The target is an acyl-CoA thioesterase from an unclassified Sarcina: MIEEEMMLKETVIQKANAFSAYNHIEMTVVKKDYAEVRLELVPESMNFRGTVHGGAYFTMADMCSGIVCRTDGRSYATQHASVEYLRAADGGVLTGRGRVIHRGRTSCVVEVRITTEEDKLVFIGTFQFACIGDKTKMVLPH

The starting binder is an antibody Fv: VH: EVQLVESGGGLVQPGGSLRLSCAASGFRLKYYQMHWVRQAPGKGLEWVGALDYKGNTDYNSNLKSRFTISRDTSKNTVYLQMNSLRAEDTAVYYCARSYASKRHLNFHYWGQGTLVTVSS VL: DIQMTQSPSSLSASVGDRVTITCRASESISDNLSWYQQKPGKAPKLLIYNADDLRSGVPSRFSGSGSGTDFTLTISSLQPEDFATYYCKQGRNYPLTFGQGTKVEIK

The predicted pose of the binder on its target:
């Protein structure tokens, strides 16, 4: 029940998240302290060398970590991220998996790992959030 | 799950025409490059041509005047129009998918093929 | 056009043998080489991409090596299901070109 409620609430939030939709990033799993996102890579996701742009990895990881931190119902703002770009990729579908590694009264730290369809690890990131309110603000879609 | 299914093969007389279809599922055709590859009986693989995500085509030079690759993105289907067919065009025709990037052009997915026989 | 030459054209080997197939490009293709397995009546199946990357689900007895013009596919311990024809393909420039194939027979 709570996981279904989390998915419904996050669905409303993501309708307002035009930047993630523009980048072809969709949420696929939401549960307490965990989320998965999917990025279907398009030609515009590539850098001039024809590999996945570092910004595409970062954008998907930022979205995933934001979903993860909000699973306690609170409101958050990103404060810091540390990332490692581990392997080039040429396209297909990326899967991002985020987990809470620390949750406190005023902060949340989330690790995101991104893999290819071939199970190759391409990105690891750690995202630090500050809690900025007791409830996630609901944004009505227009 | 990614699937490619070719159809439209059969027996055709020399000088005739045939249109092959490659129905794609499990992915959006417009985000990938699609290729046709053929294999004459008992022979190796020969690349026929490709359609990129923008709709641009490239062909093996010996086939360019007779073969045309196109797509219908609403049906998620790629086509190979073959005209002025000759006996040497007898082959199993496969479609294959590569990433939109032209960096490595690996064929991760293939259909099962459709047989074209050009004979009197 | 980039010509791809495989060697040998065929070979016979016993279960458990180490099998090596080579592929030579007529000009440098960097790591733009892939290996495919084809069994009779079936479509080709990707084994190795980018010269040495093993596709997910392919047994670890398959490996690829090489860069530039000279490439190798190795099967470290041949199994009965590895009876097939193997093709290399360059992915650097159109027209894409395959090697002529190597038929691996058990015995």
């Amino acid at each position: 029940m709570i996981e279904e409620e989390m998915m419904l609430k996050e669905t409303v939030i993501q309708k307002a998240n035009a930047f993630s939709a523009y980048n072809h990033i969709e949420m696929t799993v939401v549960k307490k302290d965990y989320a998965e996102v999917r990025l279907e890579l398009v030609p515009e996701s590539m850098n001039f060398r024809g590999t996945v742009h570092g910004g595409a990895y970062f954008t998907m990881a930022d979205m995933c970590s934001g979903i993860v931190c909000r699973t306690d119902g609170r409101s958050y703002a990103t404060q810091h991220a540390s990332v490692e770009y581990l392997r080039a990729a040429d396209g297909g579908v990326l899967t991002g998996r985020g987990r809470v590694i620390h949750r406190g009264r005023t902060s949340c730290v989330v690790e995101v790992r991104i893999t290819t369809e071939e199970d190759k690890l391409v990105f690891i990131g750690t995202f630090q959030f500050a809690c900025i309110g007791d409830k996630t603000k609901m944004v009505l879609p227009h | 799950e990614v699937q490619l299914v070719e159809s439209g093969g059969g027996l055709v007389q020399p000088g005739g025409s045939l249109r092959l279809s490659c129905a794609a599922s499990g992915f959006r055709l417009k985000y990938y490059q699609m290729h046709w590859v053929r294999q004459a009986p008992g022979k190796g693989l020969e690349w026929v041509g490709a359609l990129d995500y923008k709709g641009n085509t490239d062909y093996n030079s010996n086939l360019k005047s007779r073969f045309t690759i196109s797509r219908d993105t609403s049906k998620n289907t790629v086509y190979l129009q073959m005209n002025s067919l000759r006996a040497e065009d007898t082959a199993v025709y496969y479609c294959a998918r590569s990433y939109a990037s032209k960096r490595h052009l690996n064929f991760h997915y293939w259909g099962q093929g459709t047989l074209v026989t050009v004979s009197s | 056009d980039i010509q791809m030459t495989q060697s040998p054209s065929s070979l016979s080997a016993s279960v458990g043998d180490r099998v090596t197939i080579t592929c030579r490009a007529s000009e440098s293709i960097s790591d733009n080489l892939s290996w495919y397995q084809q069994k009779p009546g079936k479509a080709p199946k990707l084994l190795i991409y980018n010269a040495d990357d093993l596709r997910s689900g392919v047994p670890s007895r398959f490996s690829g090596s090489g860069s530039g013009t000279d490439f190798t596919l190795t099967i470290s311990s041949l199994q009965p299901e590895d009876f097939a024809t193997y093709y290399c393909k360059q992915g650097r420039n159109y027209p894409l070109t395959f090697g002529q194939g190597t038929k691996v027979e058990i015995k």

Residues are numbered sequentially along each chain, not by an antibody scheme. Binder residues are labeled heavy or light, and all others belong to the target.

The site combines a largely nonpolar patch around Val42 and Pro43 with acidic loops carrying Asp90, Glu117, Glu118 and Asp119. At the start, heavy Tyr31, Tyr53 and Ala100 cover the patch. In the third heavy-chain binding loop, CDR-H3, heavy Tyr99 lies across target Asp90, Gly91 and Gly92, while heavy Arg103 and His104 make polar contacts with Asp90. Light Tyr49, Arg55 and Ser56 gather around target Glu118.

All structures and binding effects here are computed, and none has been tested experimentally.

## Round 1

With heavy R97H+S101A+R103S and light R55I, the binder's predicted hold on the target loosens sharply. Heavy Arg103 and light Arg55 originally form salt bridges with Asp90 and Glu118, respectively. Heavy Ser101 hydrogen-bonds to the Gly50 backbone, and heavy Arg97 grazes Glu117. The variant cannot be placed reliably on the target. Removing three arginines plausibly costs attraction to this acidic surface, though no single mutation can be blamed.

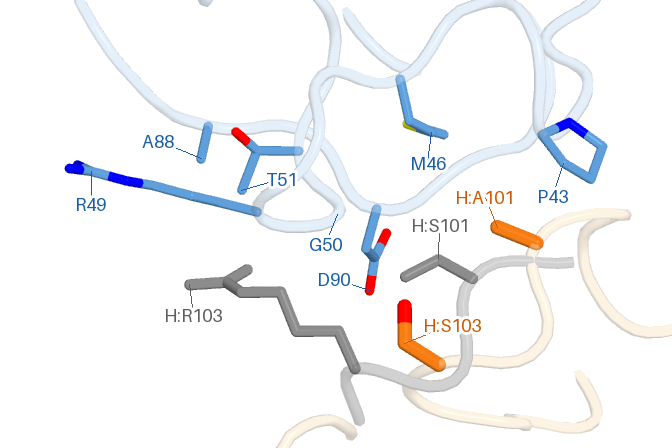
Heavy R103S+S101A near target Gly50, Thr51 and Asp90, with old side chains gray, new ones orange and target residues blue. Each close-up shows one of several predicted models, with close polar atoms joined by dashes; the text counts only contacts that most of the models share.

## Round 2

Heavy R97Y+H104G is predicted to bind far more weakly than the starting design. Glycine cannot supply the side-chain hydrogen bond from heavy His104 to Asp90 and may make the loop floppier, while tyrosine replaces a positive charge near Glu117. Either could matter, but the model offers no dependable arrangement to inspect.

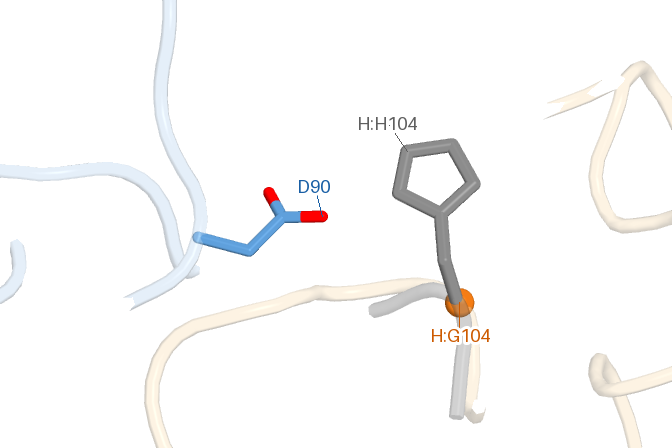
Heavy H104G beside target Asp90, with the variant overlaid on the earlier design's pose.

## Round 3

As for light L54Y+R55L, the binder ends up much worse in predicted binding, so the starting design stays. Light Leu54 only brushes Lys120, whereas light Arg55 rests against Glu118 and pairs with its charge. Leucine cannot reproduce that pairing, and the bulky tyrosine might disturb the loop. Without a credible complex, the cause remains open.

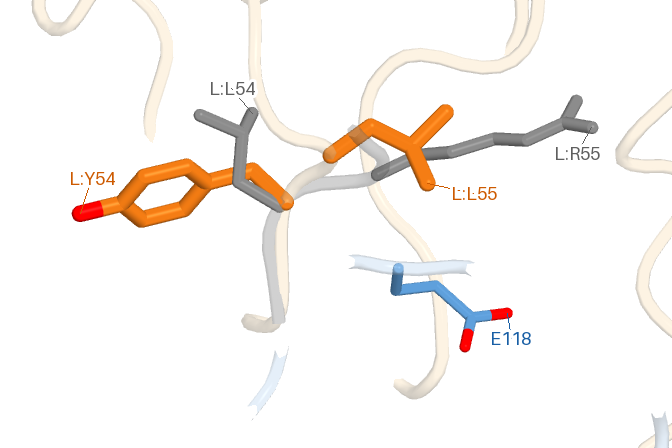
Light L54Y+R55L shown with target Glu118.

## Round 4

Following heavy K54N+A100L, predicted binding is enhanced. Where heavy Ala100 touches Pro43, leucine reaches Val42, Pro43 and Met46. Fuller coverage of this hydrophobic patch is the likeliest explanation, since heavy position 54 makes no lasting contact before or after, but the mutations are not tested separately.

Elsewhere, heavy Arg28 engages Glu40, heavy Tyr99 gains a hydrogen bond to Glu117, and light Asp53 loses a salt bridge to Arg87. Both mutations carry forward.

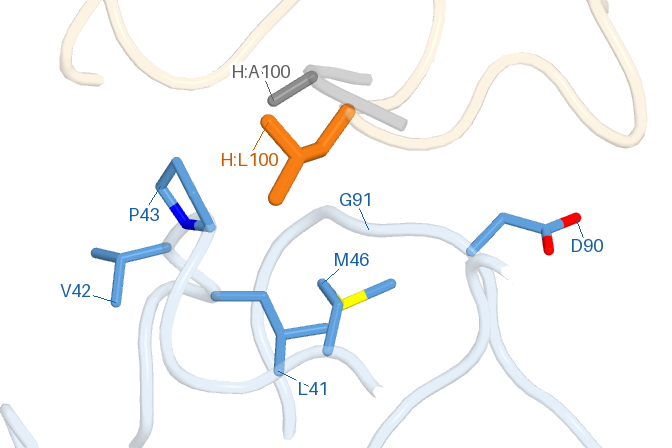
Heavy A100L among target Leu41, Val42, Pro43 and Met46.

## Round 5

With heavy Y53G and light D53E, the modeled hold loosens relative to the round 4 design. Glycine removes the ring that rests on Pro43. Light Asp53 now pairs with Lys120, and glutamate keeps that salt bridge but not the accompanying packing. Heavy Arg28 and Arg103 also lose packing, so a generally less snug fit may explain the decline.

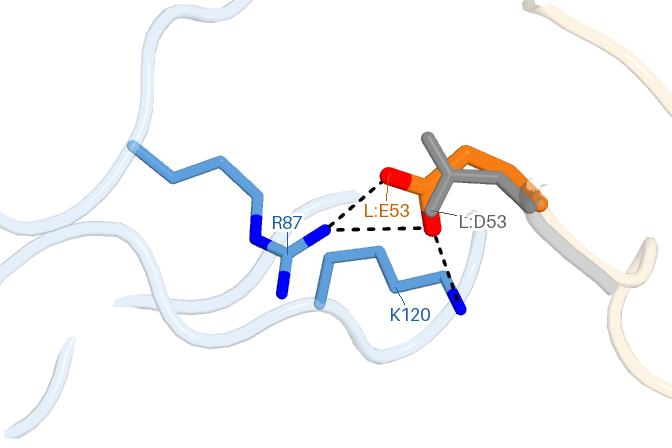
Light D53E shown with target Arg87 and Lys120.

## Round 6

Heavy Y32S+K102P is expected to bind more weakly than the best design so far. Heavy Tyr32 hydrogen-bonds to Glu40 and lies against Gly92, and serine appears too short to do either. The proline just grazes Gly50, replacing a lysine with no persistent contact. New hydrogen bonds form elsewhere to Glu117 and Glu118, but apparently do not offset the losses, which include a salt bridge from heavy Arg28 to Glu26.

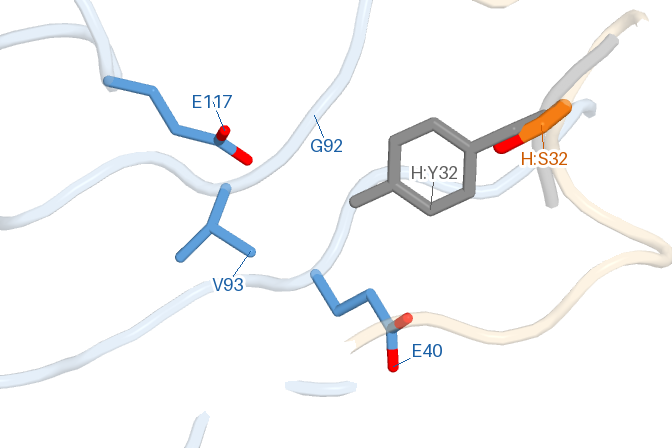
Heavy Y32S near target Glu40, Gly92, Val93 and Glu117.

## Round 7

As for heavy Y53D+Y99D with light L54I+S56R, computed binding ends up far worse, with no convincing placement on the target. Aspartates replace the rings covering Pro43 and the Asp90 loop, and heavy Asp99 probably faces repulsion from Asp90 and Glu117. The light-chain mutations remove the serine that hydrogen-bonds to Asp119 and alter a marginal contact with Lys120.

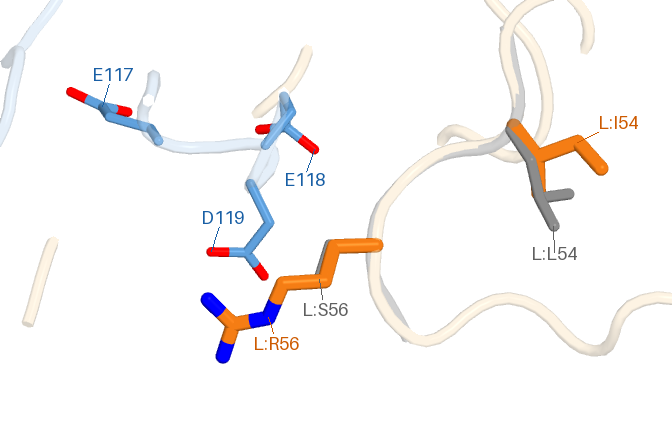
Light L54I+S56R near target Glu117, Glu118 and Asp119, overlaid on the earlier design's pose.

## Round 8

Following heavy Y99A+Y109R, predicted binding is greatly reduced, and the binder's position becomes uncertain. Heavy Tyr109 only skims Glu117, so suspicion falls mainly on the loss of heavy Tyr99. Target Gly91 and Gly92 lack side chains, letting a flat ring lie close to their backbone. Alanine can neither cover that surface nor supply the hydrogen bond to Glu117.

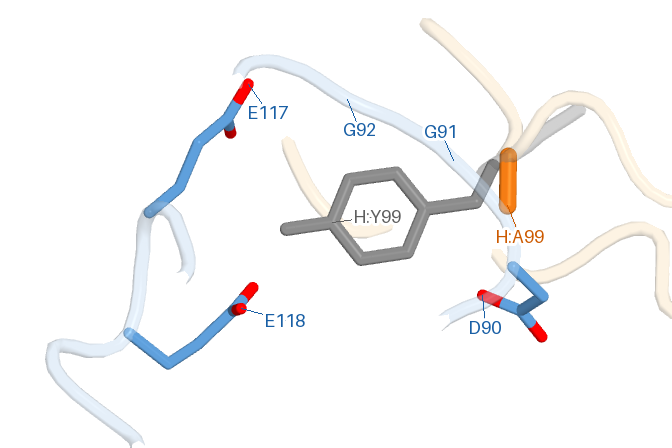
Heavy Y99A beside target Asp90, Gly91, Gly92 and Glu117.

## Round 9

With heavy Y99N and light R55T, the predicted hold loosens drastically, and the round 4 design remains the best so far. Asparagine can hydrogen-bond but lacks tyrosine's reach and broad face over the Asp90 loop. Threonine cannot keep light Arg55's salt bridge to Glu118. No trustworthy complex emerges to distinguish these possible costs.

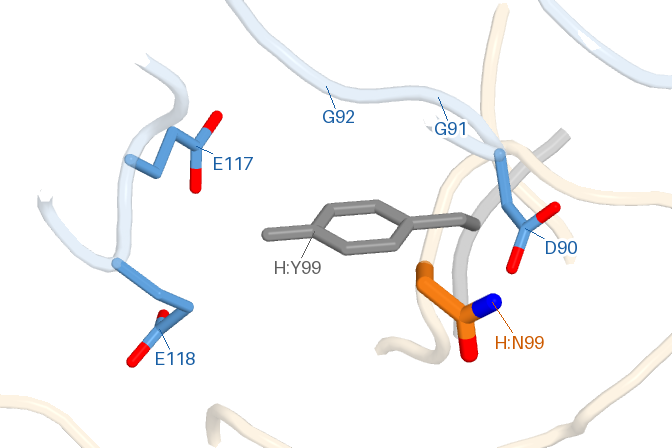
Heavy Y99N near target Asp90, Gly91, Gly92 and Glu117, overlaid on the earlier design's pose.

## Round 10

Heavy R28T+H108Y is predicted to bind more strongly than the best design so far, and both mutations are kept. Heavy Thr28 gives up arginine's salt bridges to Glu26 and Glu40, but retains the backbone hydrogen bond to Glu40 and adds one through its side chain. Heavy Tyr108 sits against Glu118, as the histidine does.

Heavy Tyr99 now presses on Glu117 and Glu118 and hydrogen-bonds to both, while Glu118 loses its salt bridge to light Arg55 and its bond to the light Ser56 backbone. Close packing and hydrogen bonds may outweigh salt bridges here, although the gain belongs to the two mutations together.

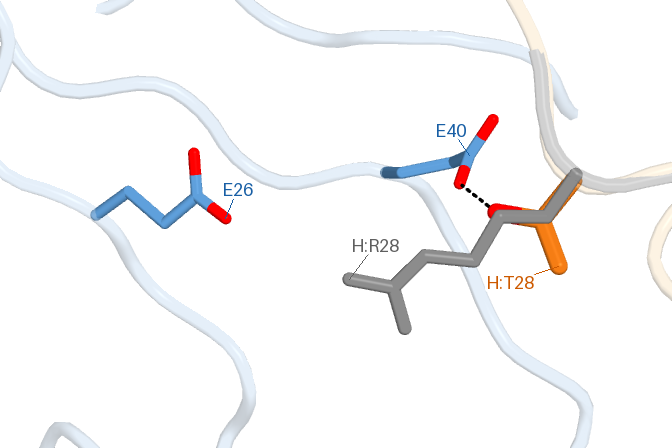
Heavy R28T shown with target Glu26 and Glu40.

## Round 11

As for heavy Y32D+Y53G+Y99K+H104R, the binder ends up binding much worse in the model. Heavy positions 32 and 53 lose their contacts with Glu40, Gly92 and Pro43. Heavy Lys99 forms a salt bridge to Glu117 but rests only on Asp90 and Gly91, and heavy Arg104 meets Thr51 in place of histidine's faint contact with Asp90.

Despite some gains elsewhere, heavy Thr28 also releases Glu40, and heavy Arg97 loses its salt bridge to Glu117. A complementary charge seems a poor exchange for three aromatic rings.

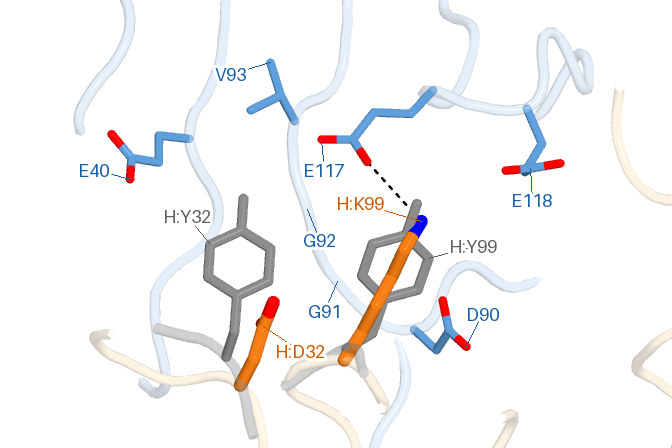
Heavy Y32D+Y99K near target Glu40, Asp90, Gly92 and Glu117.

## Round 12

Following heavy D58Y+S101N+H104R+Y108F, predicted binding is enhanced over the round 10 design, and all four mutations carry forward. Heavy Asn101 keeps the backbone-to-backbone hydrogen bond with Asp90, adds a side-chain bond to it, and leans on Gly50 instead of bonding to it. Heavy Arg104 lies against Asp90 and forms a salt bridge, as heavy Arg103 loses its own bridge and its packing on Thr51.

Heavy Phe108 keeps the Glu118 contact without a hydroxyl, heavy Tyr58 makes no regular contact, and heavy Leu100 extends to Leu41. A better fit around Asp90 plausibly drives the gain. Heavy H104R makes different contacts in round 11, a reminder that a mutation's role depends on its companions.

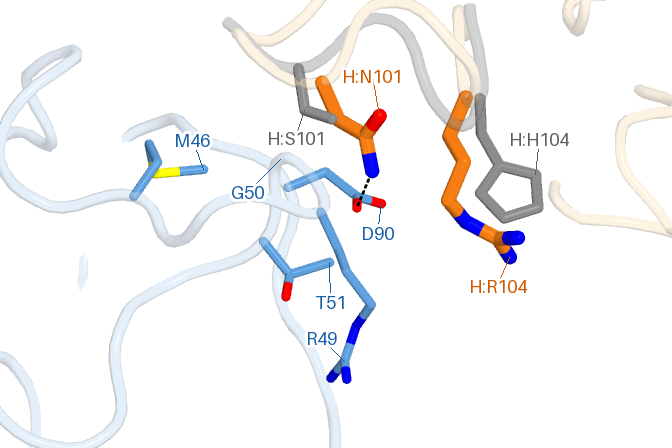
Heavy S101N+H104R beside target Gly50, Thr51 and Asp90.

## Round 13

With heavy Y99F+L100W, the computed hold loosens greatly, leaving no well-defined complex. Phenylalanine keeps the ring but lacks the hydroxyl for bonding to Glu117 and Glu118. Tryptophan may be too large for the space leucine fills against Leu41, Val42, Pro43 and Met46. Either or both could be responsible.

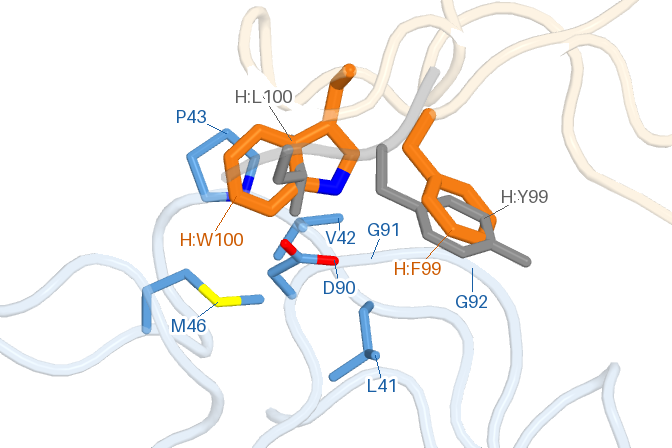
Heavy Y99F+L100W near target Val42, Pro43, Met46 and Asp90 through Gly92.

## Round 14

Heavy Y31D+Y32S+L100I+F108A is predicted to bind far more weakly than the best design so far, and its placement is unreliable. It removes the rings of heavy Tyr31 from Glu40, Val42 and Pro43, heavy Tyr32 from Glu40 and Gly92, and heavy Phe108 from Glu118. The new aspartate may also repel Glu40. Amid these losses, isoleucine's fit on the hydrophobic patch cannot be judged.

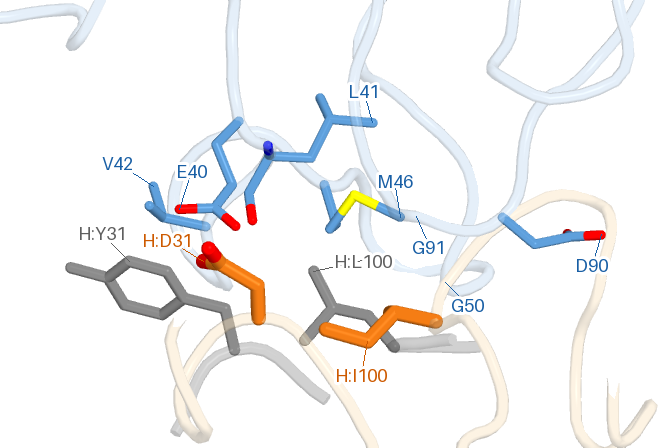
Heavy Y31D+L100I near target Glu40, Leu41, Val42 and Met46, overlaid on the earlier design's pose.

## Round 15

As for heavy R97M+Y99S+N101A+Y109D, expected binding ends up far worse. The mutations remove heavy Arg97's salt bridge to Glu117, the ring of heavy Tyr99 and heavy Asn101's side-chain bond to Asp90. They also put an acid where heavy Tyr109 skims Glu117. Lost contacts and repulsion probably combine, though the modeled complex is too uncertain to show it.

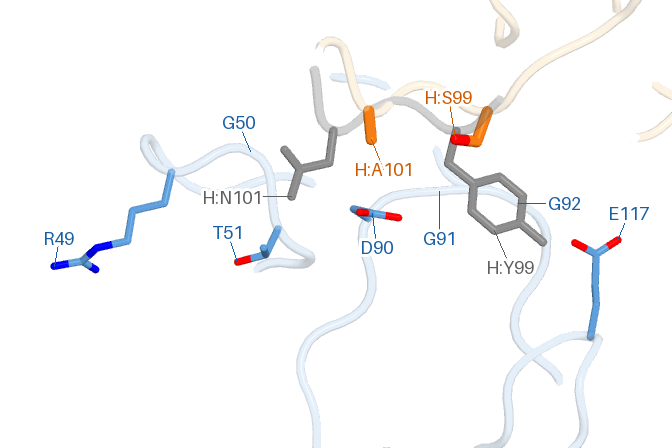
Heavy Y99S+N101A near target Gly50, Asp90, Gly91, Gly92 and Glu117.

## The resulting design

The best design overall comes from round 12 and is predicted to bind far better than the start, with a confidently modeled interface. It carries heavy R28T+K54N+D58Y+A100L+S101N+H104R+H108F and an unchanged light chain.

Its sequence is: VH: EVQLVESGGGLVQPGGSLRLSCAASGFTLKYYQMHWVRQAPGKGLEWVGALDYNGNTYYNSNLKSRFTISRDTSKNTVYLQMNSLRAEDTAVYYCARSYLNKRRLNFFYWGQGTLVTVSS VL: DIQMTQSPSSLSASVGDRVTITCRASESISDNLSWYQQKPGKAPKLLIYNADDLRSGVPSRFSGSGSGTDFTLTISSLQPEDFATYYCKQGRNYPLTFGQGTKVEIK

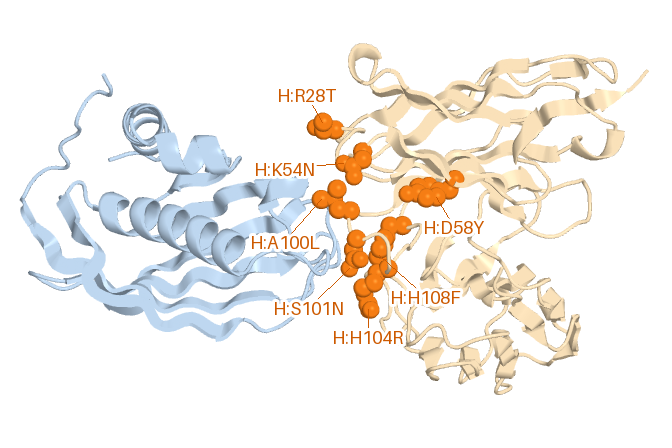
The final complex, with the target pale blue, the binder pale orange and side chains that differ from the start as orange spheres.

## What this target wants

Every round combines mutations, so preferences at single positions are inferences. The predictions favor an interface centered on CDR-H3. Tyrosine at heavy 99 covers Gly91 and Gly92 while bonding to Glu117 and Glu118, and a medium-sized hydrophobic residue, leucine, at heavy 100 fills the patch around Val42 and Met46. Target Asp90 suits a hydrogen-bond donor at heavy 101 and a nearby positive charge, supplied by heavy Arg104. Heavy Arg97 likewise complements Glu117.

Around this core, the models favor tyrosines at heavy 31, 32 and 53, a small hydroxyl-bearing residue at heavy 28 for Glu40, and an aromatic ring at heavy 108 for Glu118. Light Tyr49, Asp53 and Ser56 complete the edge, meeting Glu118, Arg87 and Asp119, respectively.

The predictions argue against trading contacting rings for small or charged residues, adding acids beside the target's carboxylates, and stripping several arginines at once. Replacing light Arg55 or enlarging heavy Leu100 also calls for caution. Above all, they favor keeping heavy Tyr99, since every variant that replaces it is predicted to bind far worse.